# Side-chain chemistry at the surface of an MmcQ-like protein

A surface that mixes exposed nonpolar groups with charged ones poses two chemical problems at once. A binder has to cover the nonpolar groups closely, and it has to offer partners to the polar groups from which it strips water. The target here, an MmcQ-like protein from Alphaproteobacteria, presented such a surface across several strands and loops, and a 68-residue minibinder met it with two helices. All structures and effects described here came from computation, and none was measured in an experiment.

Target sequence: MDRDAVKTICEVLPGAEVSDPFGGGHDVWKVGGKIFAIVGAMDQGVSVKTADVDFAAMMIEAGDAIKAPYLHRSWVLLPWSAPDALIRDRIEISYDIIRGGLTKKARAALPPRG

Starting binder: QTSAEKYLNLLKMILKYADNFTVKDLADLIDHVEEQVKEDEEATPEDLRKIKKALRKAKKILKKKRAQ

Predicted structure:
Amino acid sequence: MDRDAVKTICEVLPGAEVSDPFGGGHDVWKVGGKIFAIVGAMDQGVSVKTADVDFAAMMIEAGDAIKAPYLHRSWVLLPWSAPDALIRDRIEISYDIIRGGLTKKARAALPPRG
Amino acid sequence: QTSAEKYLNLLKMILKYADNFTVKDLADLIDHVEEQVKEDEEATPEDLRKIKKALRKAKKILKKKRAQ
């Protein structure tokens, strides 16, 4: 998996937008103005939101992920060496967590989840 | 690295690269940090003071950008 494959996954998620606010090699993916995935400038993998701190810790202990830089302990970084299916599934789960936490008004303004 | 150190490091990056940010990106990043801090259960009062100070600096830059 790489940055371009993550772009392919995220582009089809309803209302997903990307920007590079740091001006150098970051892809910050947002839905309803809220971040759901980040590919950092070091190009190590993709950081995504998990269900909670305990789930994130479990993934890290199992060796499936590492601690996400700059982010709350409920986030993990999935290195590119992780299975492609895991990375895809976790991006979509993160998107759904973040979309689900939007206000009803903000969520109604987005295309349907499908 | 503690959760507070992560948020402070992100805020340092935000403050360092502030000229590159659109109003939308800066507002979204500030909101993101605030939500992470609100969700955080391990930050000490001292950590929160440092984070709030850095957030005030970032919000001042946002207000300035909105006025342009």

In the starting model, the binder's first helix lay against target F22, Y70 and H72, while its second helix and the following loop reached target K30, K34, K49 and R73. Each round made one or more substitutions in the baseline, meaning the best binder up to that point.

## 1. E42N

For predicted binding to the target, E42N was harmful. Binder E42, in the loop after helix 2, had rested against target R73 and formed a salt bridge with it. Asparagine is shorter and neutral, so loss of that charge pair was a plausible cause, although the variant could not be placed reliably on the target. The starting design remained the baseline.

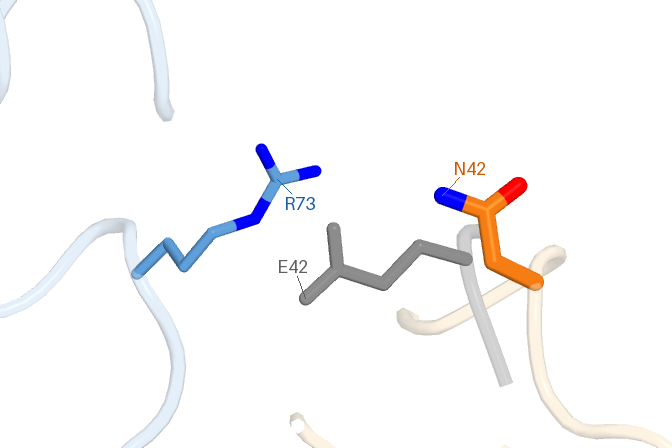
E42N is shown near target R73, with the old side chain in gray, the new one in orange and the target residue in blue. Throughout, dashed lines are the polar contacts of just the one model drawn; a bond that most other predictions lack is treated as absent in the text.

## 2. K6N

Relative to the baseline, K6N made the modelled interaction stronger. In helix 1, asparagine kept the lysine's contact with target Y70 and its hydrogen bonding to the backbone of target A68 and L71. Nearby, binder S3 gained contact with target H72 and a hydrogen bond to the backbone of target R73. A shorter, uncharged side chain may have better suited this target loop, which carries the positive K67 and R73. K6N was carried forward.

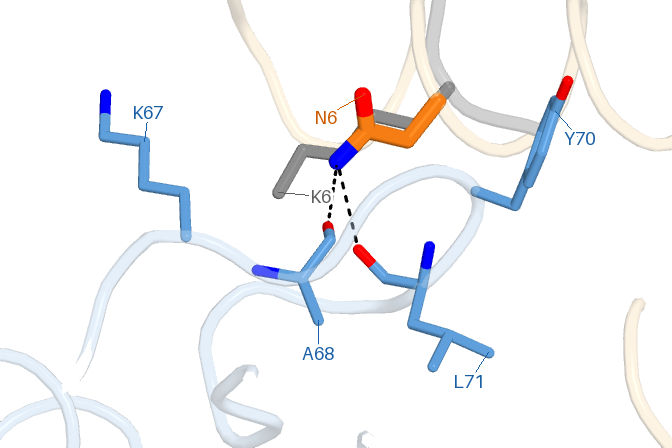
K6N is shown with target K67, A68, Y70 and L71.

## 3. D40Y

Consider D40Y, which greatly worsened predicted binding. Binder D40, in the loop after helix 2, had lain against target H72. A bulky ring may have been hard to accommodate there, but the variant's placement was too uncertain to show what happened. It was discarded.

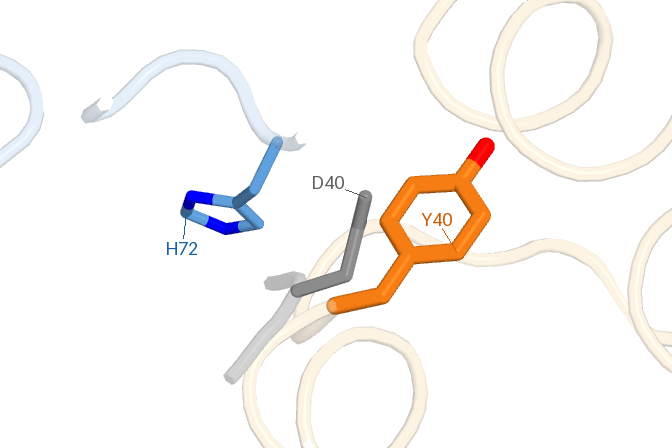
D40Y is shown beside target H72.

## 4. F21Y

F21Y was detrimental to computed binding. Binder F21, in the loop between the helices, had covered target P21 and F22. Tyrosine kept those contacts and added a hydrogen bond to the backbone of target P21, while binder L10 reached target F22. These gains did not explain the result, though burying a hydroxyl can cost more in lost hydration than a hydrogen bond repays. The baseline was unchanged.

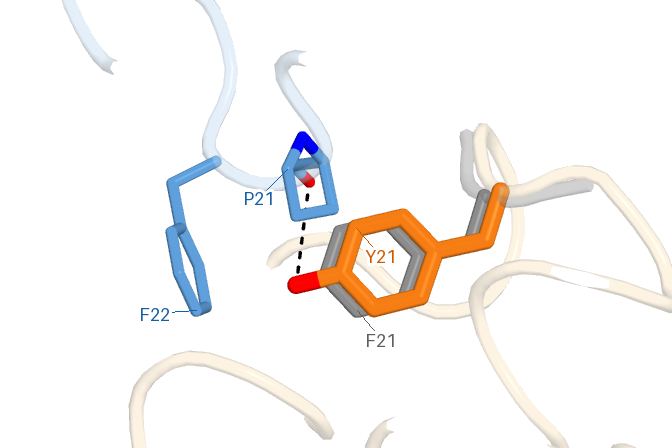
F21Y is shown with target P21 and F22.

## 5. Y17W

Compared with the baseline, Y17W made the predicted interaction neither stronger nor weaker. Binder Y17, in helix 1, had touched target F22. The larger tryptophan also reached target G23, while binder D40 lost contact with target H72. The extra ring surface apparently brought no net benefit, and tyrosine stayed.

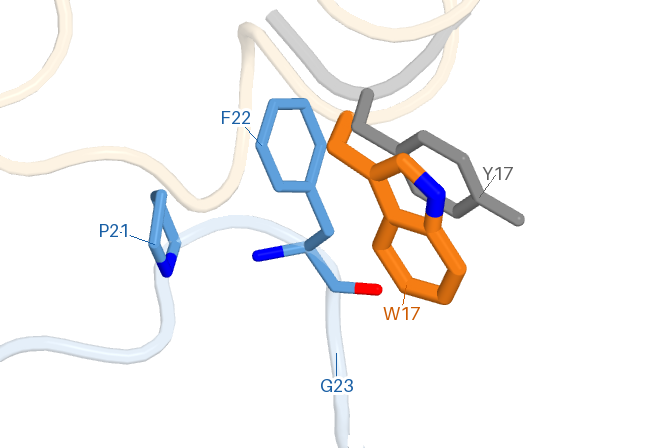
Y17W is shown with target P21, F22 and G23.

## 6. F21M

F21M improved predicted binding by a wide margin. Methionine in the binder's connecting loop met target P21 and F22, just as phenylalanine had. Binder Y17 gained contact with target G23, and binder S3 and D40 lost contact with target H72, none of which readily explained so large a gain. Taken with F21Y, the result suggested that a flexible nonpolar chain fitted these target rings better than a rigid aromatic group did. The baseline became K6N/F21M.

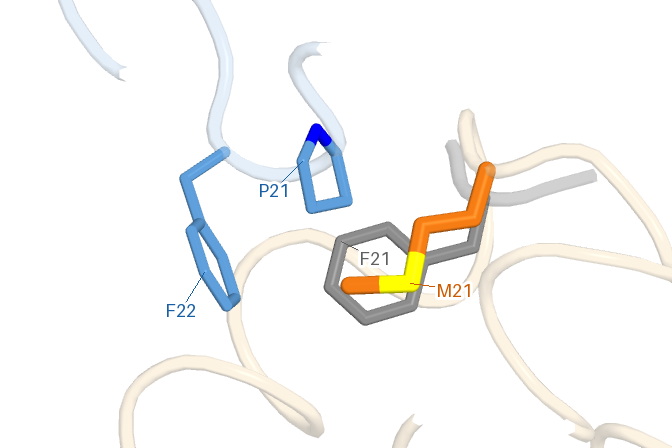
F21M is shown against target P21 and F22.

## 7. Y7W

For modelled binding, Y7W was harmful. Binder Y7, in helix 1, had leaned on target H72, and tryptophan extended that contact to target L71. Along helix 2, however, binder H32 lost target W75, binder Q36 lost its packing against target H72, and binder E39 lost its salt bridge to target K49. The larger ring may have crowded its neighbours out of position. It was not kept.

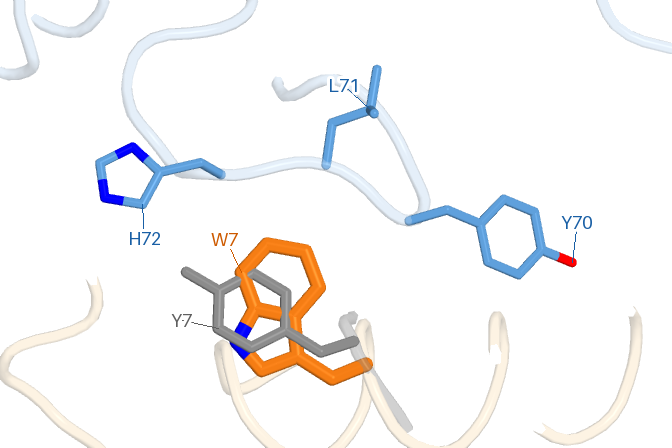
Y7W is shown with target Y70, L71 and H72.

## 8. Y17F

Relative to the baseline, Y17F left the computed interaction about as strong as before. Phenylalanine preserved the contacts from helix 1 to target F22 and G23, which suggested that the tyrosine hydroxyl contributed little. The baseline retained Y17.

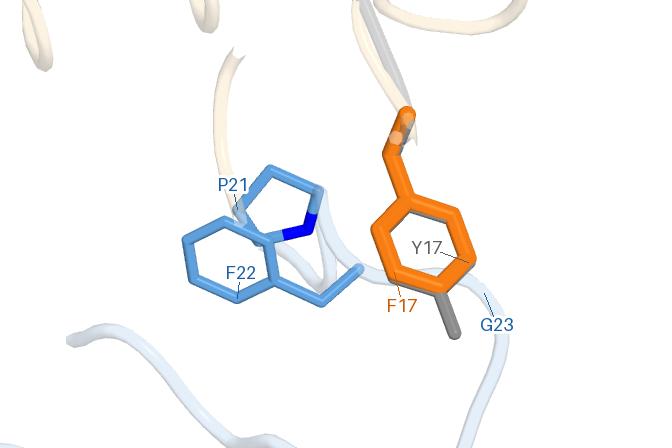
Y17F is shown with target P21, F22 and G23.

## 9. K24E

Consider the charge reversal K24E, which had little effect on predicted binding. Binder K24, in helix 2, had sat near the like charge of target K30, whereas glutamate sat near the like charge of target E17. With both signs present on the target, one repulsion was probably exchanged for another. Lysine stayed.

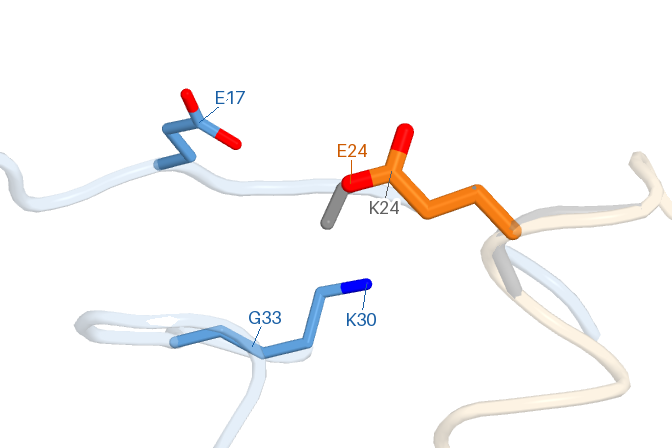
K24E is shown with target E17, K30 and G33.

## 10. Y7N/E35D

For predicted binding, Y7N/E35D was beneficial. In helix 1, asparagine gave up the tyrosine's contact with target H72 and only grazed target Y70. In helix 2, aspartate kept the glutamate's salt bridge to target K34 but no longer packed against it. Binder S3 regained target H72 and binder N6 settled against target L71, although binder D28 came near the like charge of target E17.

Smaller side chains may have let the binder sit more closely, but neither substitution was tested alone, so the credit belonged to the pair. Both joined the baseline.

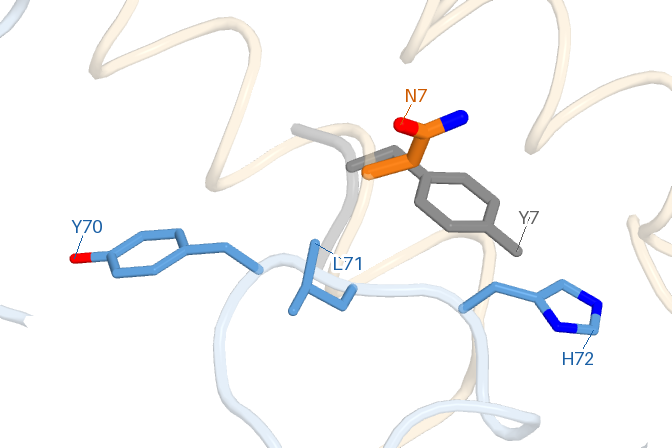
Y7N is shown with target Y70, L71 and H72.

## 11. D28L

Against the new baseline, D28L made the modelled interaction neither stronger nor weaker. Binder D28, in helix 2, had touched target K30 and G33 and formed a salt bridge with that lysine. Leucine kept the packing, added target I35 and removed the repulsion with target E17, but the salt bridges from binder positions 25 and 28 to target K30 disappeared. Meanwhile, binder D31 paired with target K34, and binder Q36 gained a hydrogen bond to the backbone of target Y70. Gains and losses seemed to cancel, and aspartate stayed.

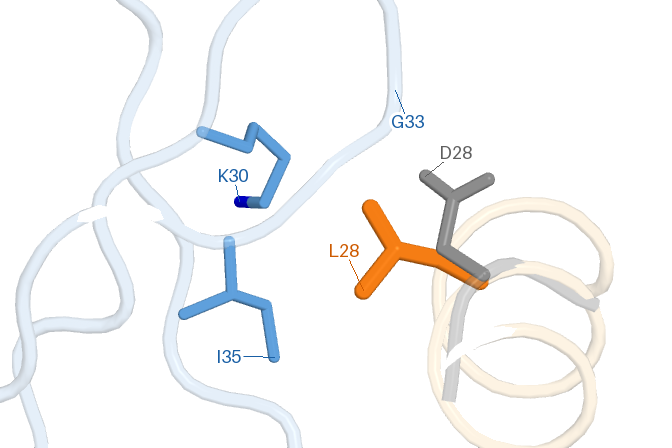
D28L is shown with target K30, G33 and I35.

## 12. D31T/E39S

The helix 2 pair D31T/E39S worsened predicted binding. Binder position 31 only brushed target K34, both before and after. At position 39, serine kept the packing and backbone hydrogen bond to target H72, but lost the glutamate's salt bridge to target K49 and hydrogen bond to target S74. Binder S3 also let go of target H72 and R73. The contacts pointed toward E39S as the likelier cause, though the round did not isolate it. Neither substitution was kept.

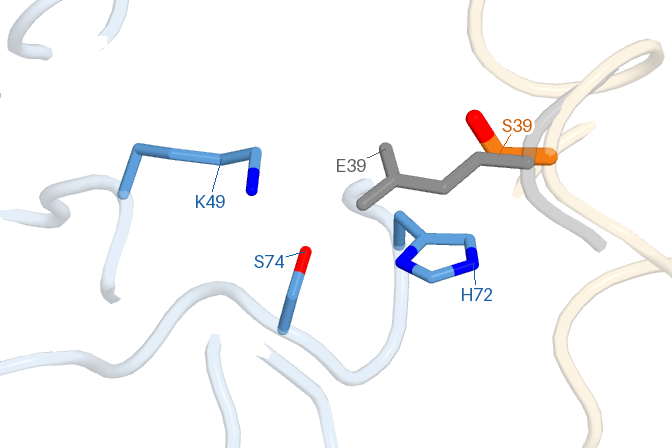
E39S is shown with target K49, H72 and S74.

## 13. L10W

For computed binding, L10W was very harmful. Binder L10, in helix 1, had rested on target Y70, and tryptophan reached target F22 and I38 as well. Yet binder S3 lost target H72 and R73, and binder N6 no longer packed against target L71. The bulky ring may have levered the start of the helix away from the target. Leucine stayed.

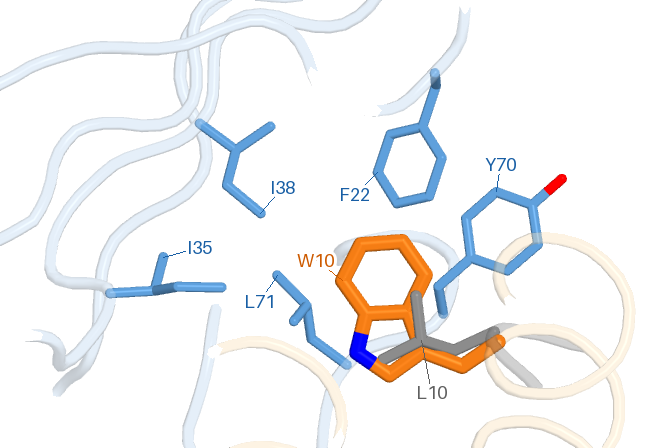
L10W is shown among target F22, I35, I38, Y70 and L71.

## 14. L29W

Relative to the baseline, L29W made the predicted interaction weaker. Binder L29, in helix 2, had lain against target P21 and F22, to which tryptophan added target V28, I35 and I38. Binder S3 and N6 lost the same contacts as with L10W, suggesting that extra local packing again came at the expense of the overall fit. The baseline held.

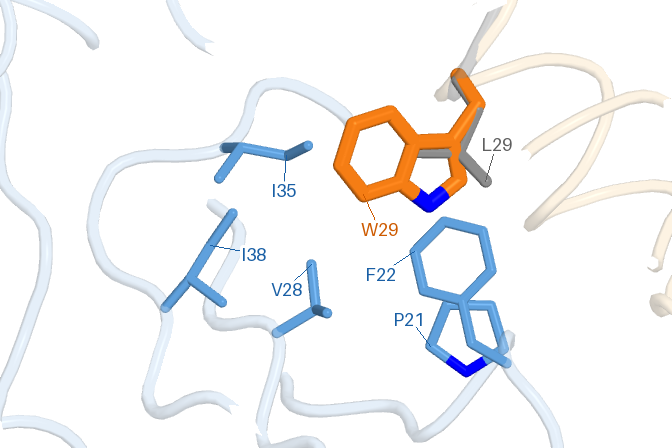
L29W is shown among target P21, F22, V28, I35 and I38.

## 15. Q36L

Consider Q36L, which sharply worsened modelled binding. Binder Q36, in helix 2, had touched target L71 and H72 and formed a hydrogen bond to the latter's backbone. Leucine, which lacks a polar tip, kept only the packing against target H72. Binder H32 also lost target L71, and binder S3 lost its hydrogen bond to target R73. The glutamine amide probably helped to hold the binder against this loop, and it was retained.

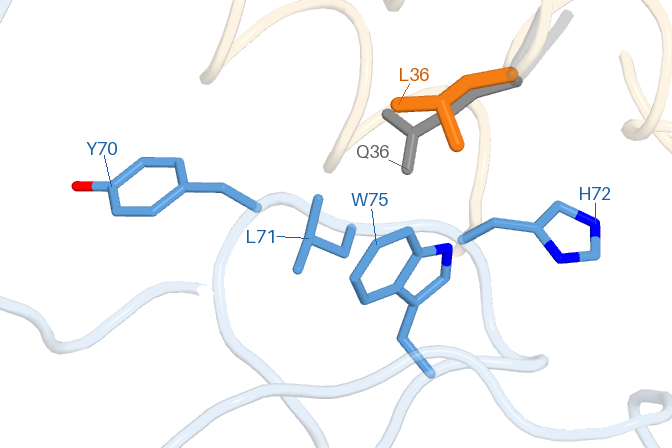
Q36L is shown with target Y70, L71, H72 and W75.

## 16. N6I

For predicted binding, N6I was inconsequential. Isoleucine in helix 1 still met target Y70 and L71 but lost the hydrogen bond to the latter's backbone. Binder S3 lost target H72 and R73, and binder E39 lost its backbone hydrogen bond to target H72. Nonpolar burial may have compensated, and the result cautioned against explaining earlier rounds by binder S3 alone. Asparagine stayed.

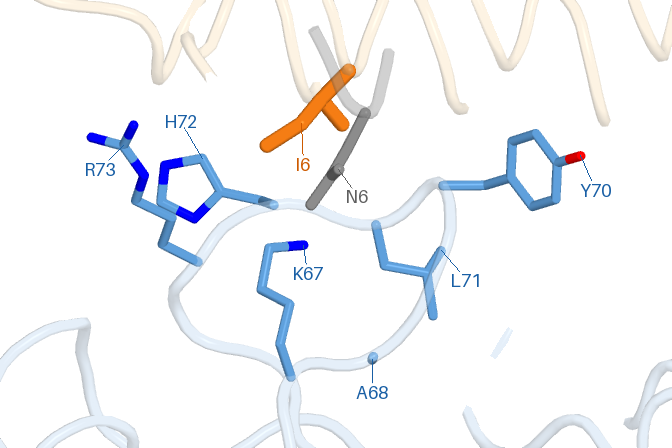
N6I is shown with target K67, A68, Y70, L71, H72 and R73.

## 17. L10R/D40P

Compared with the baseline, L10R/D40P made the computed interaction far weaker. Binder L10 in helix 1 had covered target Y70, while binder loop residue D40 had only skimmed target H72. Arginine brought charge to a nonpolar contact, and proline restricted the loop backbone. Either could have been responsible, and no dependable model of the complex emerged. Both were rejected.

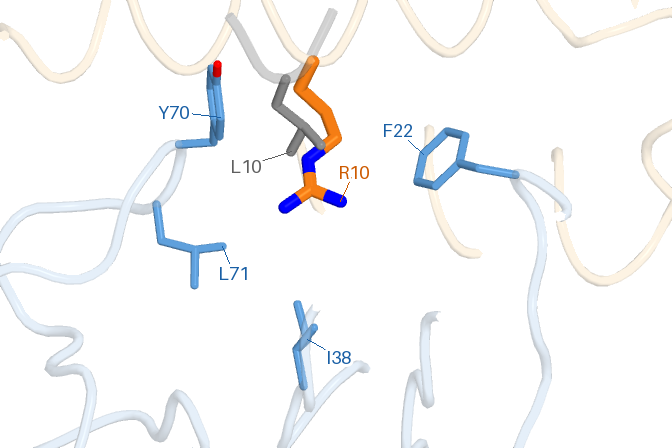
L10R is shown with target F22, I38, Y70 and L71.

## The final design and what the predictions favored

The best design was the baseline set in round 10, K6N/Y7N/F21M/E35D. Its predicted binding was far better than that of the start, and its interface was modelled with confidence.

Final binder: QTSAENNLNLLKMILKYADNMTVKDLADLIDHVEDQVKEDEEATPEDLRKIKKALRKAKKILKKKRAQ

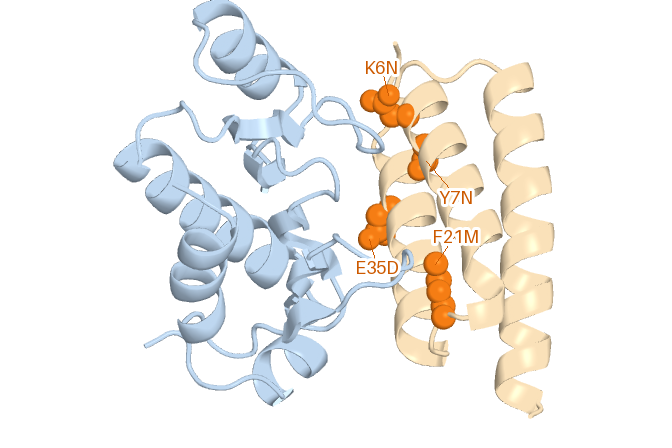
The whole final complex is shown with the target in pale blue, the binder in pale orange and the side chains that differ from the start as orange spheres.

The predictions favored a nonpolar centre of moderately sized side chains, with binder L10, M13, M21 and L29 covering target P21, F22 and Y70. Methionine was preferred to either aromatic residue at binder position 21, whereas position 17 accepted all three aromatics tried. Beside this centre, binder H32 lay against target I35, L71 and W75, although it, like binder M13, was never varied.

Around the centre, the predictions favored glutamine at binder position 36 to meet the backbone of target H72, and an uncharged residue in place of lysine at position 6. They favored acidic binder E42 opposite target R73 and, less certainly, binder E39 opposite target K49. Binder N7 and D35 were supported only as a pair, and positions 24 and 28 tolerated changes in charge.

The choices to avoid, by these predictions, were tryptophan at binder positions 7, 10 and 29, tyrosine at 21 and 40, leucine at 36, and the pairs D31T/E39S and L10R/D40P. A side chain that touched more of the target often fared worse in the models than a smaller one that left the rest of the interface in place.